Designing a nanobody against a bacterial NUDIX hydrolase

A tryptophan in a loop near the N terminus is the landmark of this site on a bacterial NUDIX hydrolase. The site also includes two more tryptophans, a pair of adjacent histidines, and strands bearing glycine and alanine. The binder is a 125-residue nanobody.

Target sequence: MSDEHPRVTWDGKAISPDPPFGATVVVFRRQPALSILLLHRAHHGAEYEGDWAWTPPAGARQPGEAVADAAERELYEEAGLRVPITACAASATEWAVFLAEVGDREMIRLIDPEHDRFAWVSPGEALRRVAPEVARETLAKALACIDATMKESE

Starting nanobody: QVQLQESGGGLVQAGGSLRLSCAASGHTSSIEFMGWFRQAPGKEREFVGAIKWRRGTTSYADSVKDRFTISRDNAKNTVYLEMNNLKPEDTAVYYCAALEPSQYSVFSGSDDAYWGQGTQVTVSS

Here is the predicted structure of the unmutated complex.
């Protein structure tokens, strides 16, 4: 029997039938201290702090879209950034993880109304805010990738 | 857990109107979105429309956009689908769905969505 449930976003947009089904871009800056960008989702209200309330830029891959293109598109749509991204070697088959380094003067713009605010936070604070556990695990893998990059650049 | 119960399906003449209801019960405070899908015989289930539970913002499939309206009654934990100017091609089983917070807010057959049992709508010519 065929699966009769097409996967669509809440507003009816199709997503890729093949993995990875989406991408996360962990945006970080090194100065004045290592900080991670988190966005707050508007869907459950401005005071919601539960599961999926805070995440890095992320979103679903469209049918036929290369995963790096999806990551770049989501980064722009959610944070207003057009900067180079690099794949994180710890990406999962189902969901890709990318890194984006920015300078301390880079401006964040919430173009997409799906997010109502953002924060630059330490890695430790990011791990405390991000929930549920699967989201926190994704962030932890990205942080490990960031650490490896810093080690290679001295 | 969330339970969904649809009602209001039936037989209607082309050009007619019908109103479907979907009552949510259980742990309804977790609902982020409510949606309507339909499945005609021999076809895949397709998106009809959805509503942000707290904000009331709606989105519709192009094929129904000018004829169908989704609304909600928060006091009754109920979402409605008002269908106007019905056509034979609207004949389908209509399903209500609810979506909790998830990685990217996707209705699916499995993980983060709850589904009703469906209600039949038949539009005769």
């Amino acid at each position: 029997m065929s699966d009769e449930h097409p996967r669509v976003t809440w507003d009816g947009k199709a997503i890729s039938p093949d993995p990875p089904f989406g991408a996360t871009v962990v945006v970080f800056r090194r100065q004045p201290a290592l900080s991670i960008l988190l966005l707050h989702r508007a869907h459950h209200g401005a005071e919601y702090e539960g599961d999926w309330a805070w995440t890095p830029p992320a979103g679903a891959r469209q049918p036929g879209e290369a995963v790096a293109d999806a990551a770049e598109r989501e980064l722009y749509e959610e944070a207003g950034l057009r900067v180079p991204i690099t794949a994180c070697a710890a990406s999962a088959t189902e969901w890709a993880v990318f890194l984006a380094e920015v300078g301390d003067r880079e401006m964040i713009r919430l173009i997409d109304p799906e997010h109502d605010r953002f924060a630059w936070v330490s890695p430790g604070e990011a791990l405390r805010r991000v929930a549920p556990e699967v989201a926190r695990e994704t962030l932890a893998k990205a942080l490990a990738c960031i650490d490896a990059t810093m080690k290679e650049s001295e | 857990q969330v339970q969904l119960q649809e009602s209001g399906g039936g037989l209607v003449q082309a050009g007619g109107s019908l109103r479907l209801s979907c009552a949510a019960s259980g742990h309804t405070s977790s609902i982020e979105f409510m949606g309507w899908f339909r499945q005609a015989p021999g076809k895949e289930r397709e998106f009809v429309g959805a509503i942000k539970w707290r904000r009331g913002t709606t989105s519709y499939a192009d094929s129904v956009k000018d004829r169908f309206t989704i609304s909600r009654d928060n006091a009754k934990n109920t979402v409605y689908l008002e269908m106007n100017n019905l056509k034979p091609e609207d004949t389908a089983v209509y399903y209500c769905a609810a979506l909790e917070p998830s990685q990217y807010s996707v209705f699916s057959g499995s993980d983060d969505a709850y589904w009703g049992q469906g209600t039949q709508v038949t539009v005769s010519s």

All structures and outcomes here are computed predictions, plausible but unconfirmed by measurement. Numbering is sequential along each chain and follows no antibody scheme. Residues belong to the binder unless marked as the target's, and each step mutates the parent, the best design so far.

1. Ser102Val + Ser105Tyr + Val106Trp alters CDR3, where the serine backbones hydrogen-bond to target Arg41 and Trp10, and Val106 lies against target Arg7, Val8 and Thr9. Would you agree that this makes a better binder? The prediction disagrees: it binds worse. Both backbone bonds survive, Tyr105 adds a bond to target Arg41, and Trp106 reaches target Ile15 and Trp95. However, Gln103 loses target Trp95 and Tyr104 loses target Ala60, suggesting that the new bulk displaces its neighbors.

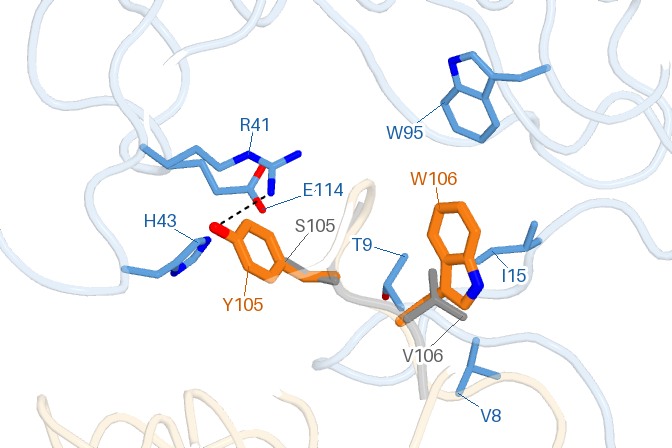
Ser105Tyr + Val106Trp, with old side chains in gray, new ones in orange, and target residues including Ile15, Arg41 and Trp95 in blue. Here and below, any dashes link polar atoms that lie close in one sampled model; some don't hold up in repeat predictions, and the text doesn't count them.

2. In CDR3, Tyr104 rests on target Ala60 and Trp95, and Ser105 pairs its backbone with that of target Trp10. Does Tyr104Phe + Ser105Gly disrupt association? No, predicted association improves, and this becomes the parent. Phe104 adds target Gly22 and Gly59 to its contacts, while Gly105 keeps the backbone bond. Without its hydroxyl, the ring may settle better against these small strand residues, though glycine's flexibility could also contribute.

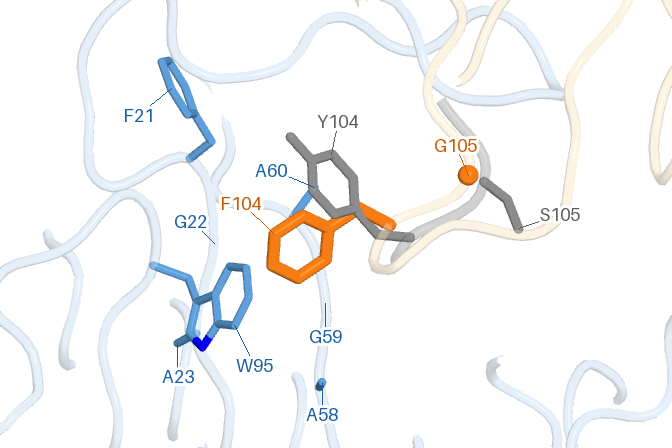
Tyr104Phe + Ser105Gly with target Gly22, Gly59, Ala60 and Trp95.

3. Phe33 in CDR1 touches target Trp10 and His43, and Thr57 in CDR2 grazes that tryptophan. Gly105 and Phe107 make backbone bonds to target Trp10 and Val8, with the Phe107 side chain against both. Does Phe33Met + Thr57Leu + Gly105Met + Phe107Glu sacrifice binding strength? Yes, predicted strength falls sharply. No reliable complex emerges, so the cause is uncertain, but a carboxylate is probably a poor substitute for a ring among nonpolar groups.

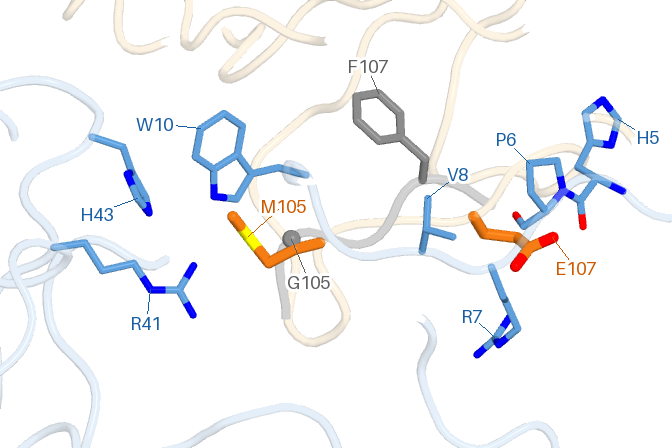
Phe107Glu + Gly105Met laid onto the parent's pose, with target Arg7, Val8, Trp10 and Arg41.

4. Phe33Ile + Ser59Arg + Ser102Ala + Phe107Gly replaces the same two rings on target Trp10. Ser59 in CDR2 bonds to the backbone of target Asp11, and Ser102 to target Arg41. Does the change reduce the binder's hold? Yes, the modelled hold is far weaker. The binder cannot be placed with confidence; stripping so much packing from around the tryptophan is one possible cause.

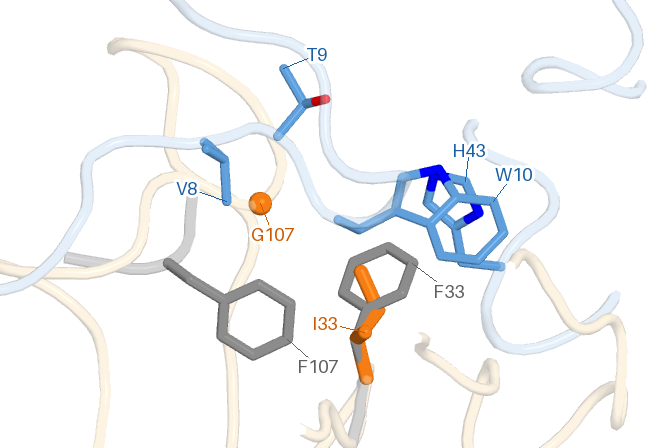
Phe107Gly + Phe33Ile laid onto the parent's pose, with target Val8, Trp10 and His43.

5. Ser30 and Ile31 in CDR1 skim target His44, Ser59 meets target Trp10 and Asp11, and Pro101 in CDR3 rests on target His44 and Trp52. Does Ser30Asp + Ile31Ser + Ser59Phe + Pro101Leu improve or worsen binding? It greatly worsens predicted binding. There is no dependable structure to inspect, but losing the serine's hydroxyl or the proline's rigidity could matter.

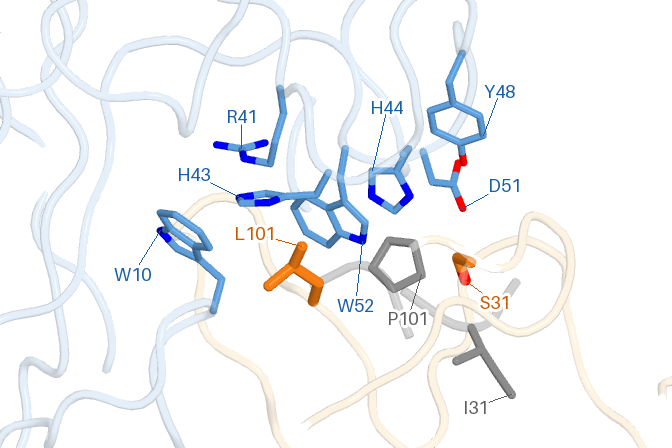
Pro101Leu + Ile31Ser with target His44, Tyr48 and Trp52.

6. Phe33 contacts target Trp10 and His43, while Val106 contacts target Arg7, Val8 and Ile15. Does Phe33Tyr + Val106Ile compromise binding? No, it roughly matches the parent in the prediction, and the parent stays. Tyr33 adds hydrogen bonds to target His43 and Glu114, and Ile106 loses target Val8. The new bonds may only repay the cost of taking polar groups out of water.

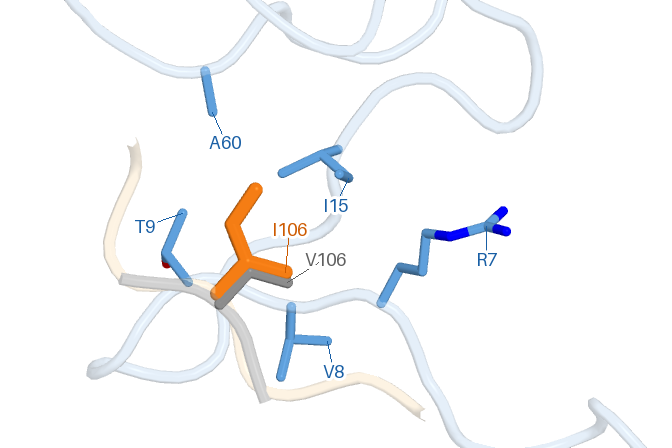
Val106Ile with target Arg7, Val8 and Ile15.

7. Phe33Leu + Phe104Ile + Ser108Lys changes the ring beside target Trp10 and His43, the ring on the target's strands, and a CDR3 serine brushing target His5, Pro6 and Arg7. Is it fair to claim a better binder? No, it is predicted to bind far worse. Leu33 loses target His43, Ile104 loses target Gly22, and Lys108 sits close to target Arg7. Poorer packing and repulsion between positive charges may both contribute.

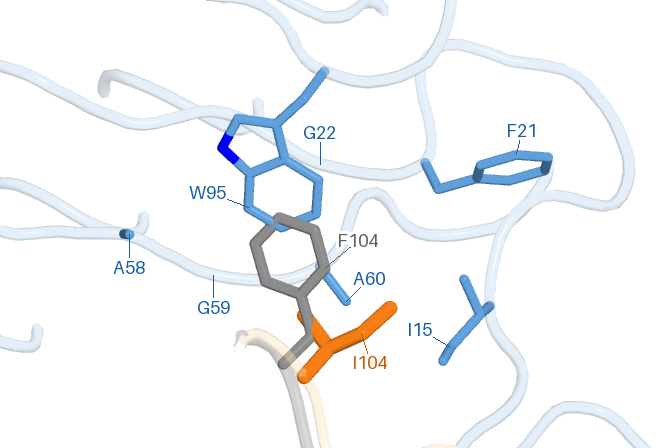
Phe104Ile with target Gly22, Gly59, Ala60 and Trp95.

8. Ser59 lies against target Trp10 and Asp11, and Phe104 covers target Gly22, Gly59, Ala60 and Trp95. Does Ser59Gly + Phe104Gln disrupt association? Yes, computed association weakens. The new glycine loses the bond to target Asp11, and Gln104 retains only target Trp95. A flexible polar amide probably covers the strands poorly, although either loss could explain the result.

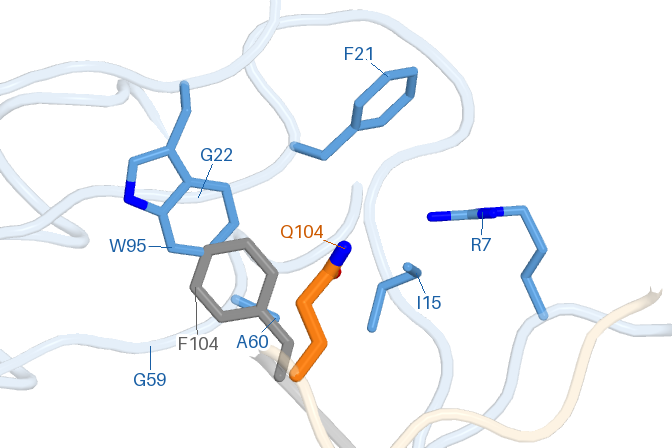
Phe104Gln with target Gly22, Gly59, Ala60 and Trp95.

9. Ser30 has only slight contact with target His44, while Ala50 in CDR2 sits against target Trp10. Does Ser30Asp + Ala50Tyr cost binding strength? Yes, expected strength drops. Asp30 stays peripheral, but Tyr50 spreads over target Trp10 and Asp11, and Ser59 loses both along with its hydrogen bond. The large ring appears to crowd out a useful neighbor.

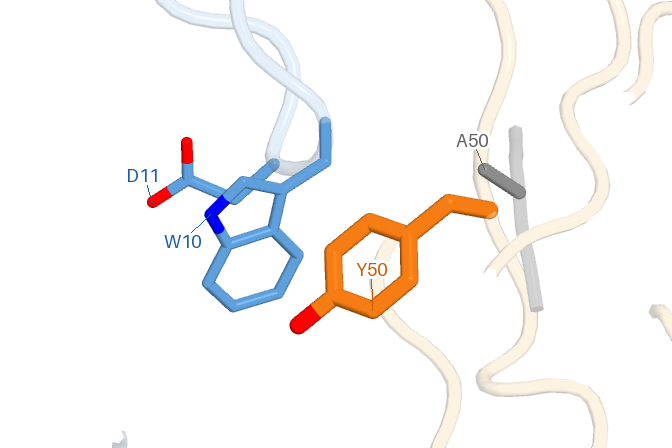
Ala50Tyr with target Trp10 and Asp11.

10. Ser30Phe + Phe33Gly + Ala50Ser changes the serine near target His44 and two residues that rest on target Trp10. Does it loosen the binder's hold? Yes, the predicted hold is reduced. Phe30 hardly engages, and Gly33 makes no lasting contact. Ser50 bonds to the backbone of target Trp10, but Ser59 loses its bond to target Asp11. The variant may simply trade one bond for another while leaving the lost packing unreplaced.

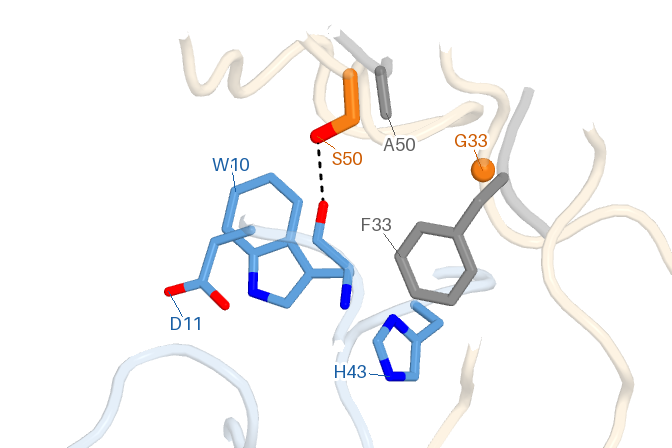
Ala50Ser + Phe33Gly with target Trp10, Asp11 and His43.

11. Ser30 and the CDR2 residue Ile51 lightly touch target His44 and Trp10, respectively. Ser102 bonds to target Arg41, and Phe107 lies on target Val8 and Trp10. Does Ser30Tyr + Ile51Leu + Ser102Ile + Phe107Ala help or hurt? It hurts predicted binding badly, leaving no trustworthy complex. Steps 3 and 4 also remove Phe107 and end this way, which implicates that ring without isolating it.

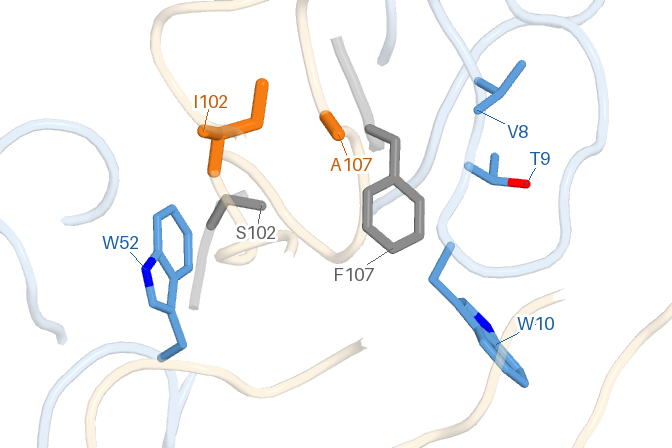
Phe107Ala + Ser102Ile with target Val8, Trp10 and Trp52.

12. Ala50 abuts target Trp10, and Ser102 offers its backbone to target Arg41. Does Ala50Glu + Ser102Arg compromise binding relative to the parent? Yes, severely, according to the prediction. The arrangement is too uncertain to show contacts. A charge pressed against the tryptophan, or an arginine placed near the target's own, could be responsible.

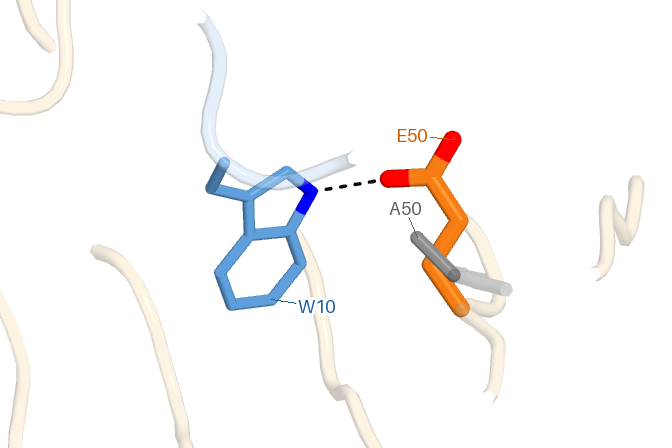
Ala50Glu with target Trp10.

13. Ser59 bonds to target Asp11, and Pro101 touches target His44 and Trp52. Gln103 in CDR3 bonds to target Thr24 and Arg41 and lies against target Trp52 and Trp95. Suppose Ser59Asn + Pro101Tyr + Gln103Met is called a better binder: do you agree? The prediction is that it binds far worse. Tyr101 gains target Tyr48 and a backbone bond to target Trp52, but the bonds to target Asp11 and Thr24 disappear. These contacts do not readily explain so large a drop.

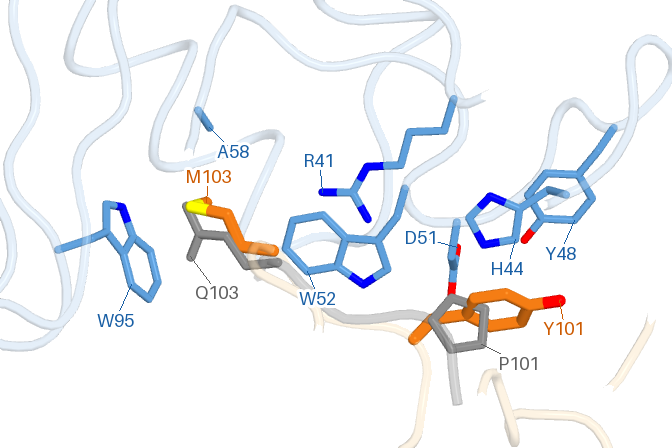
Gln103Met + Pro101Tyr with target Tyr48, Trp52 and Trp95.

14. Phe33 rests on target Trp10 and His43, Lys52 in CDR2 lies along the same tryptophan, and Gly109 in CDR3 just reaches target His5. Does Phe33Ala + Lys52Arg + Gly109Asn disrupt association? No, modelled association improves, giving a new parent. Ala33 has no stable contact, but Arg52 touches target Trp10, hydrogen-bonds to target His43 and forms a salt bridge with target Glu114. Asn109 meets target Ser2 and His5. Removing the ring may give arginine room to take over its contacts.

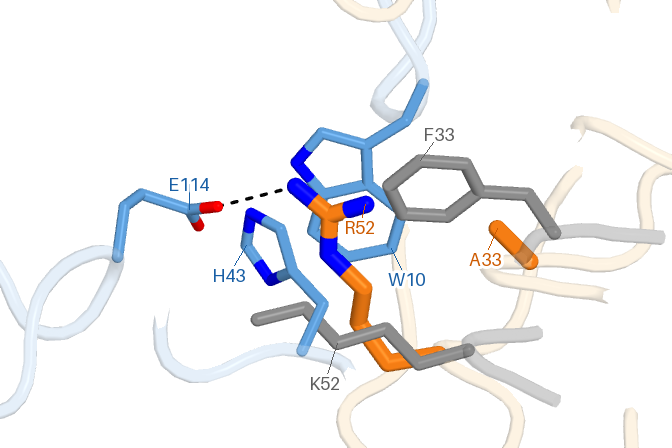
Lys52Arg + Phe33Ala with target Trp10, His43 and Glu114.

15. Arg52 now links target Trp10, His43 and Glu114, while Gly105 bonds to that tryptophan's backbone. Does Arg52Lys + Gly105Arg sacrifice strength? Yes, predicted strength declines. Lys52 keeps the packing but loses the hydrogen bond and salt bridge. Arg105 pairs with target Glu114 instead, yet also approaches positively charged target Arg41. Position 52 therefore seems the better place from which to reach the glutamate.

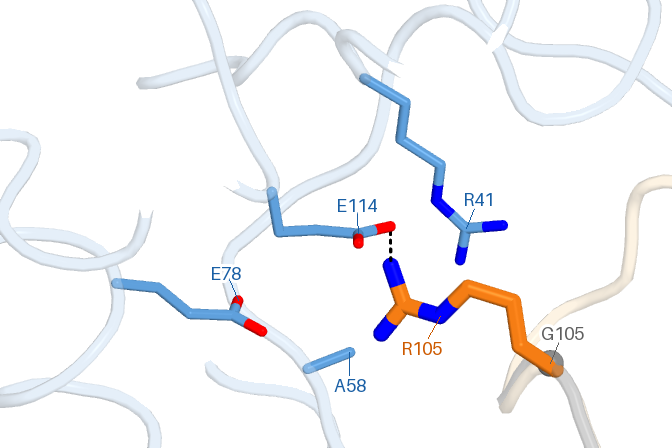
Gly105Arg with target Arg41, Glu78 and Glu114.

16. Gln103 touches target Thr24, Arg41, Trp52 and Trp95, whereas Met34 in CDR1 and Glu100 and Ala113 in CDR3 have no consistent target contact. Does Met34Val + Glu100Gly + Gln103Pro + Ala113Thr reduce the hold? No, the computed hold becomes firmer, and all four mutations carry forward. Pro103 gives up target Thr24 but keeps both tryptophans and the backbone bond to target Arg41. Ser29 and Glu32 gain bonds to target His44. Proline may steady the loop, though the other mutations could act indirectly.

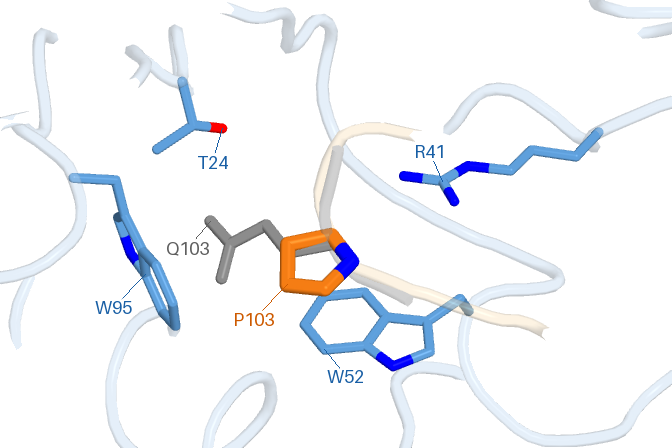
Gln103Pro with target Thr24, Arg41, Trp52 and Trp95.

17. Glu32 in CDR1 bonds to target His44, Arg52 pairs with target Glu114, and Pro103 rests on target Trp52 and Trp95. Can you tell whether Glu32Pro + Arg52Phe + Pro103Tyr improves or worsens binding? Predicted binding is much worse. Tyr103 adds target Thr24 and Ala58, and Phe52 packs broadly, but Pro32 loses the histidine bond and target Glu114 loses its salt bridges to positions 52 and 55. Extra packing apparently cannot replace these polar interactions.

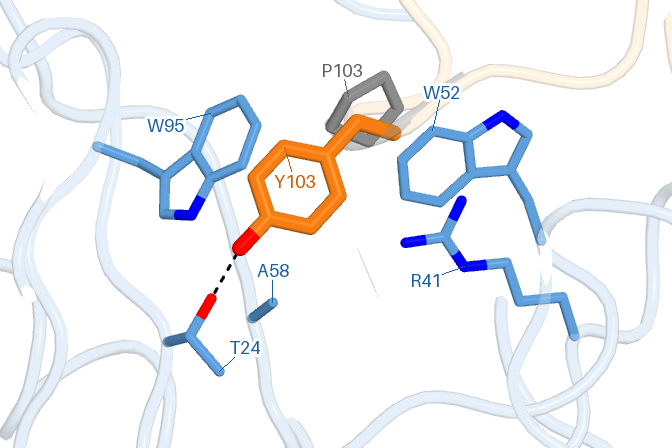
Pro103Tyr with target Thr24, Trp52, Ala58 and Trp95.

18. Ser30 grazes target His44, Ser102 bonds to target Arg41, and Phe104 covers the target's strands. Does Ser30Gly + Ser102Arg + Phe104Leu compromise binding? Yes, the predicted loss is large. Gly30 remains marginal, Arg102 exchanges its backbone bond for contact with target Trp52, and Leu104 gains target Phe21 but loses target Gly22 and Gly59. A shifted loop and the loss of a flat ring are both plausible causes.

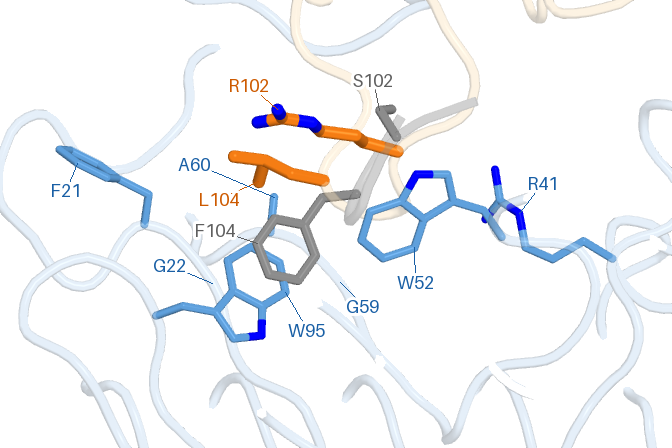
Phe104Leu + Ser102Arg with target Phe21, Gly22, Arg41, Trp52 and Gly59.

The best design is the one from step 16, predicted to bind far better than the start. It combines Tyr104Phe + Ser105Gly, Phe33Ala + Lys52Arg + Gly109Asn, and Met34Val + Glu100Gly + Gln103Pro + Ala113Thr.

Final nanobody: QVQLQESGGGLVQAGGSLRLSCAASGHTSSIEAVGWFRQAPGKEREFVGAIRWRRGTTSYADSVKDRFTISRDNAKNTVYLEMNNLKPEDTAVYYCAALGPSPFGVFSNSDDTYWGQGTQVTVSS

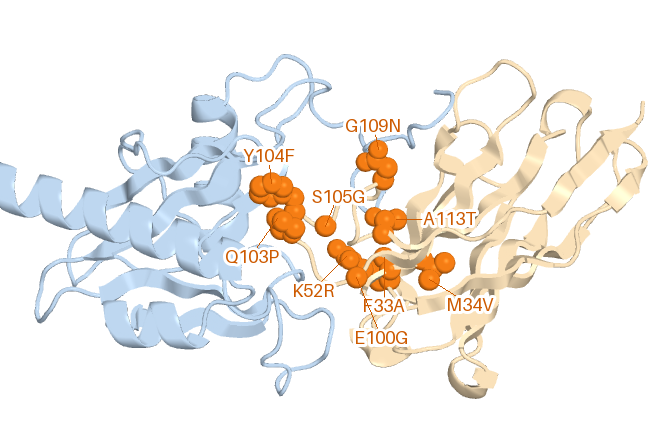
The final complex, with the target in pale blue, the binder in pale orange, and side chains that differ from the start as orange spheres.

Because mutations always come in groups here, the preferences at single positions are inferences. In CDR3, the predictions favor phenylalanine at 104 against target Gly22, Gly59, Ala60 and Trp95, and at 107 against target Val8 and Trp10. Compact residues suit the surrounding loop: Pro101 and Pro103 on target Trp52, with Ser102 and Gly105 making backbone bonds to target Arg41 and Trp10.

Around target Trp10, they favor small Ala50, hydrogen-bonding Ser59, and Arg52 reaching target Glu114 alongside alanine at 33. Glu32 and Arg55 add polar contacts with target His44 and Glu114. The predictions disfavor removing Phe107, placing aliphatic or polar side chains at 104, adding bulk at 50, 102 or 105, and bringing positive charge near target Arg7 or Arg41.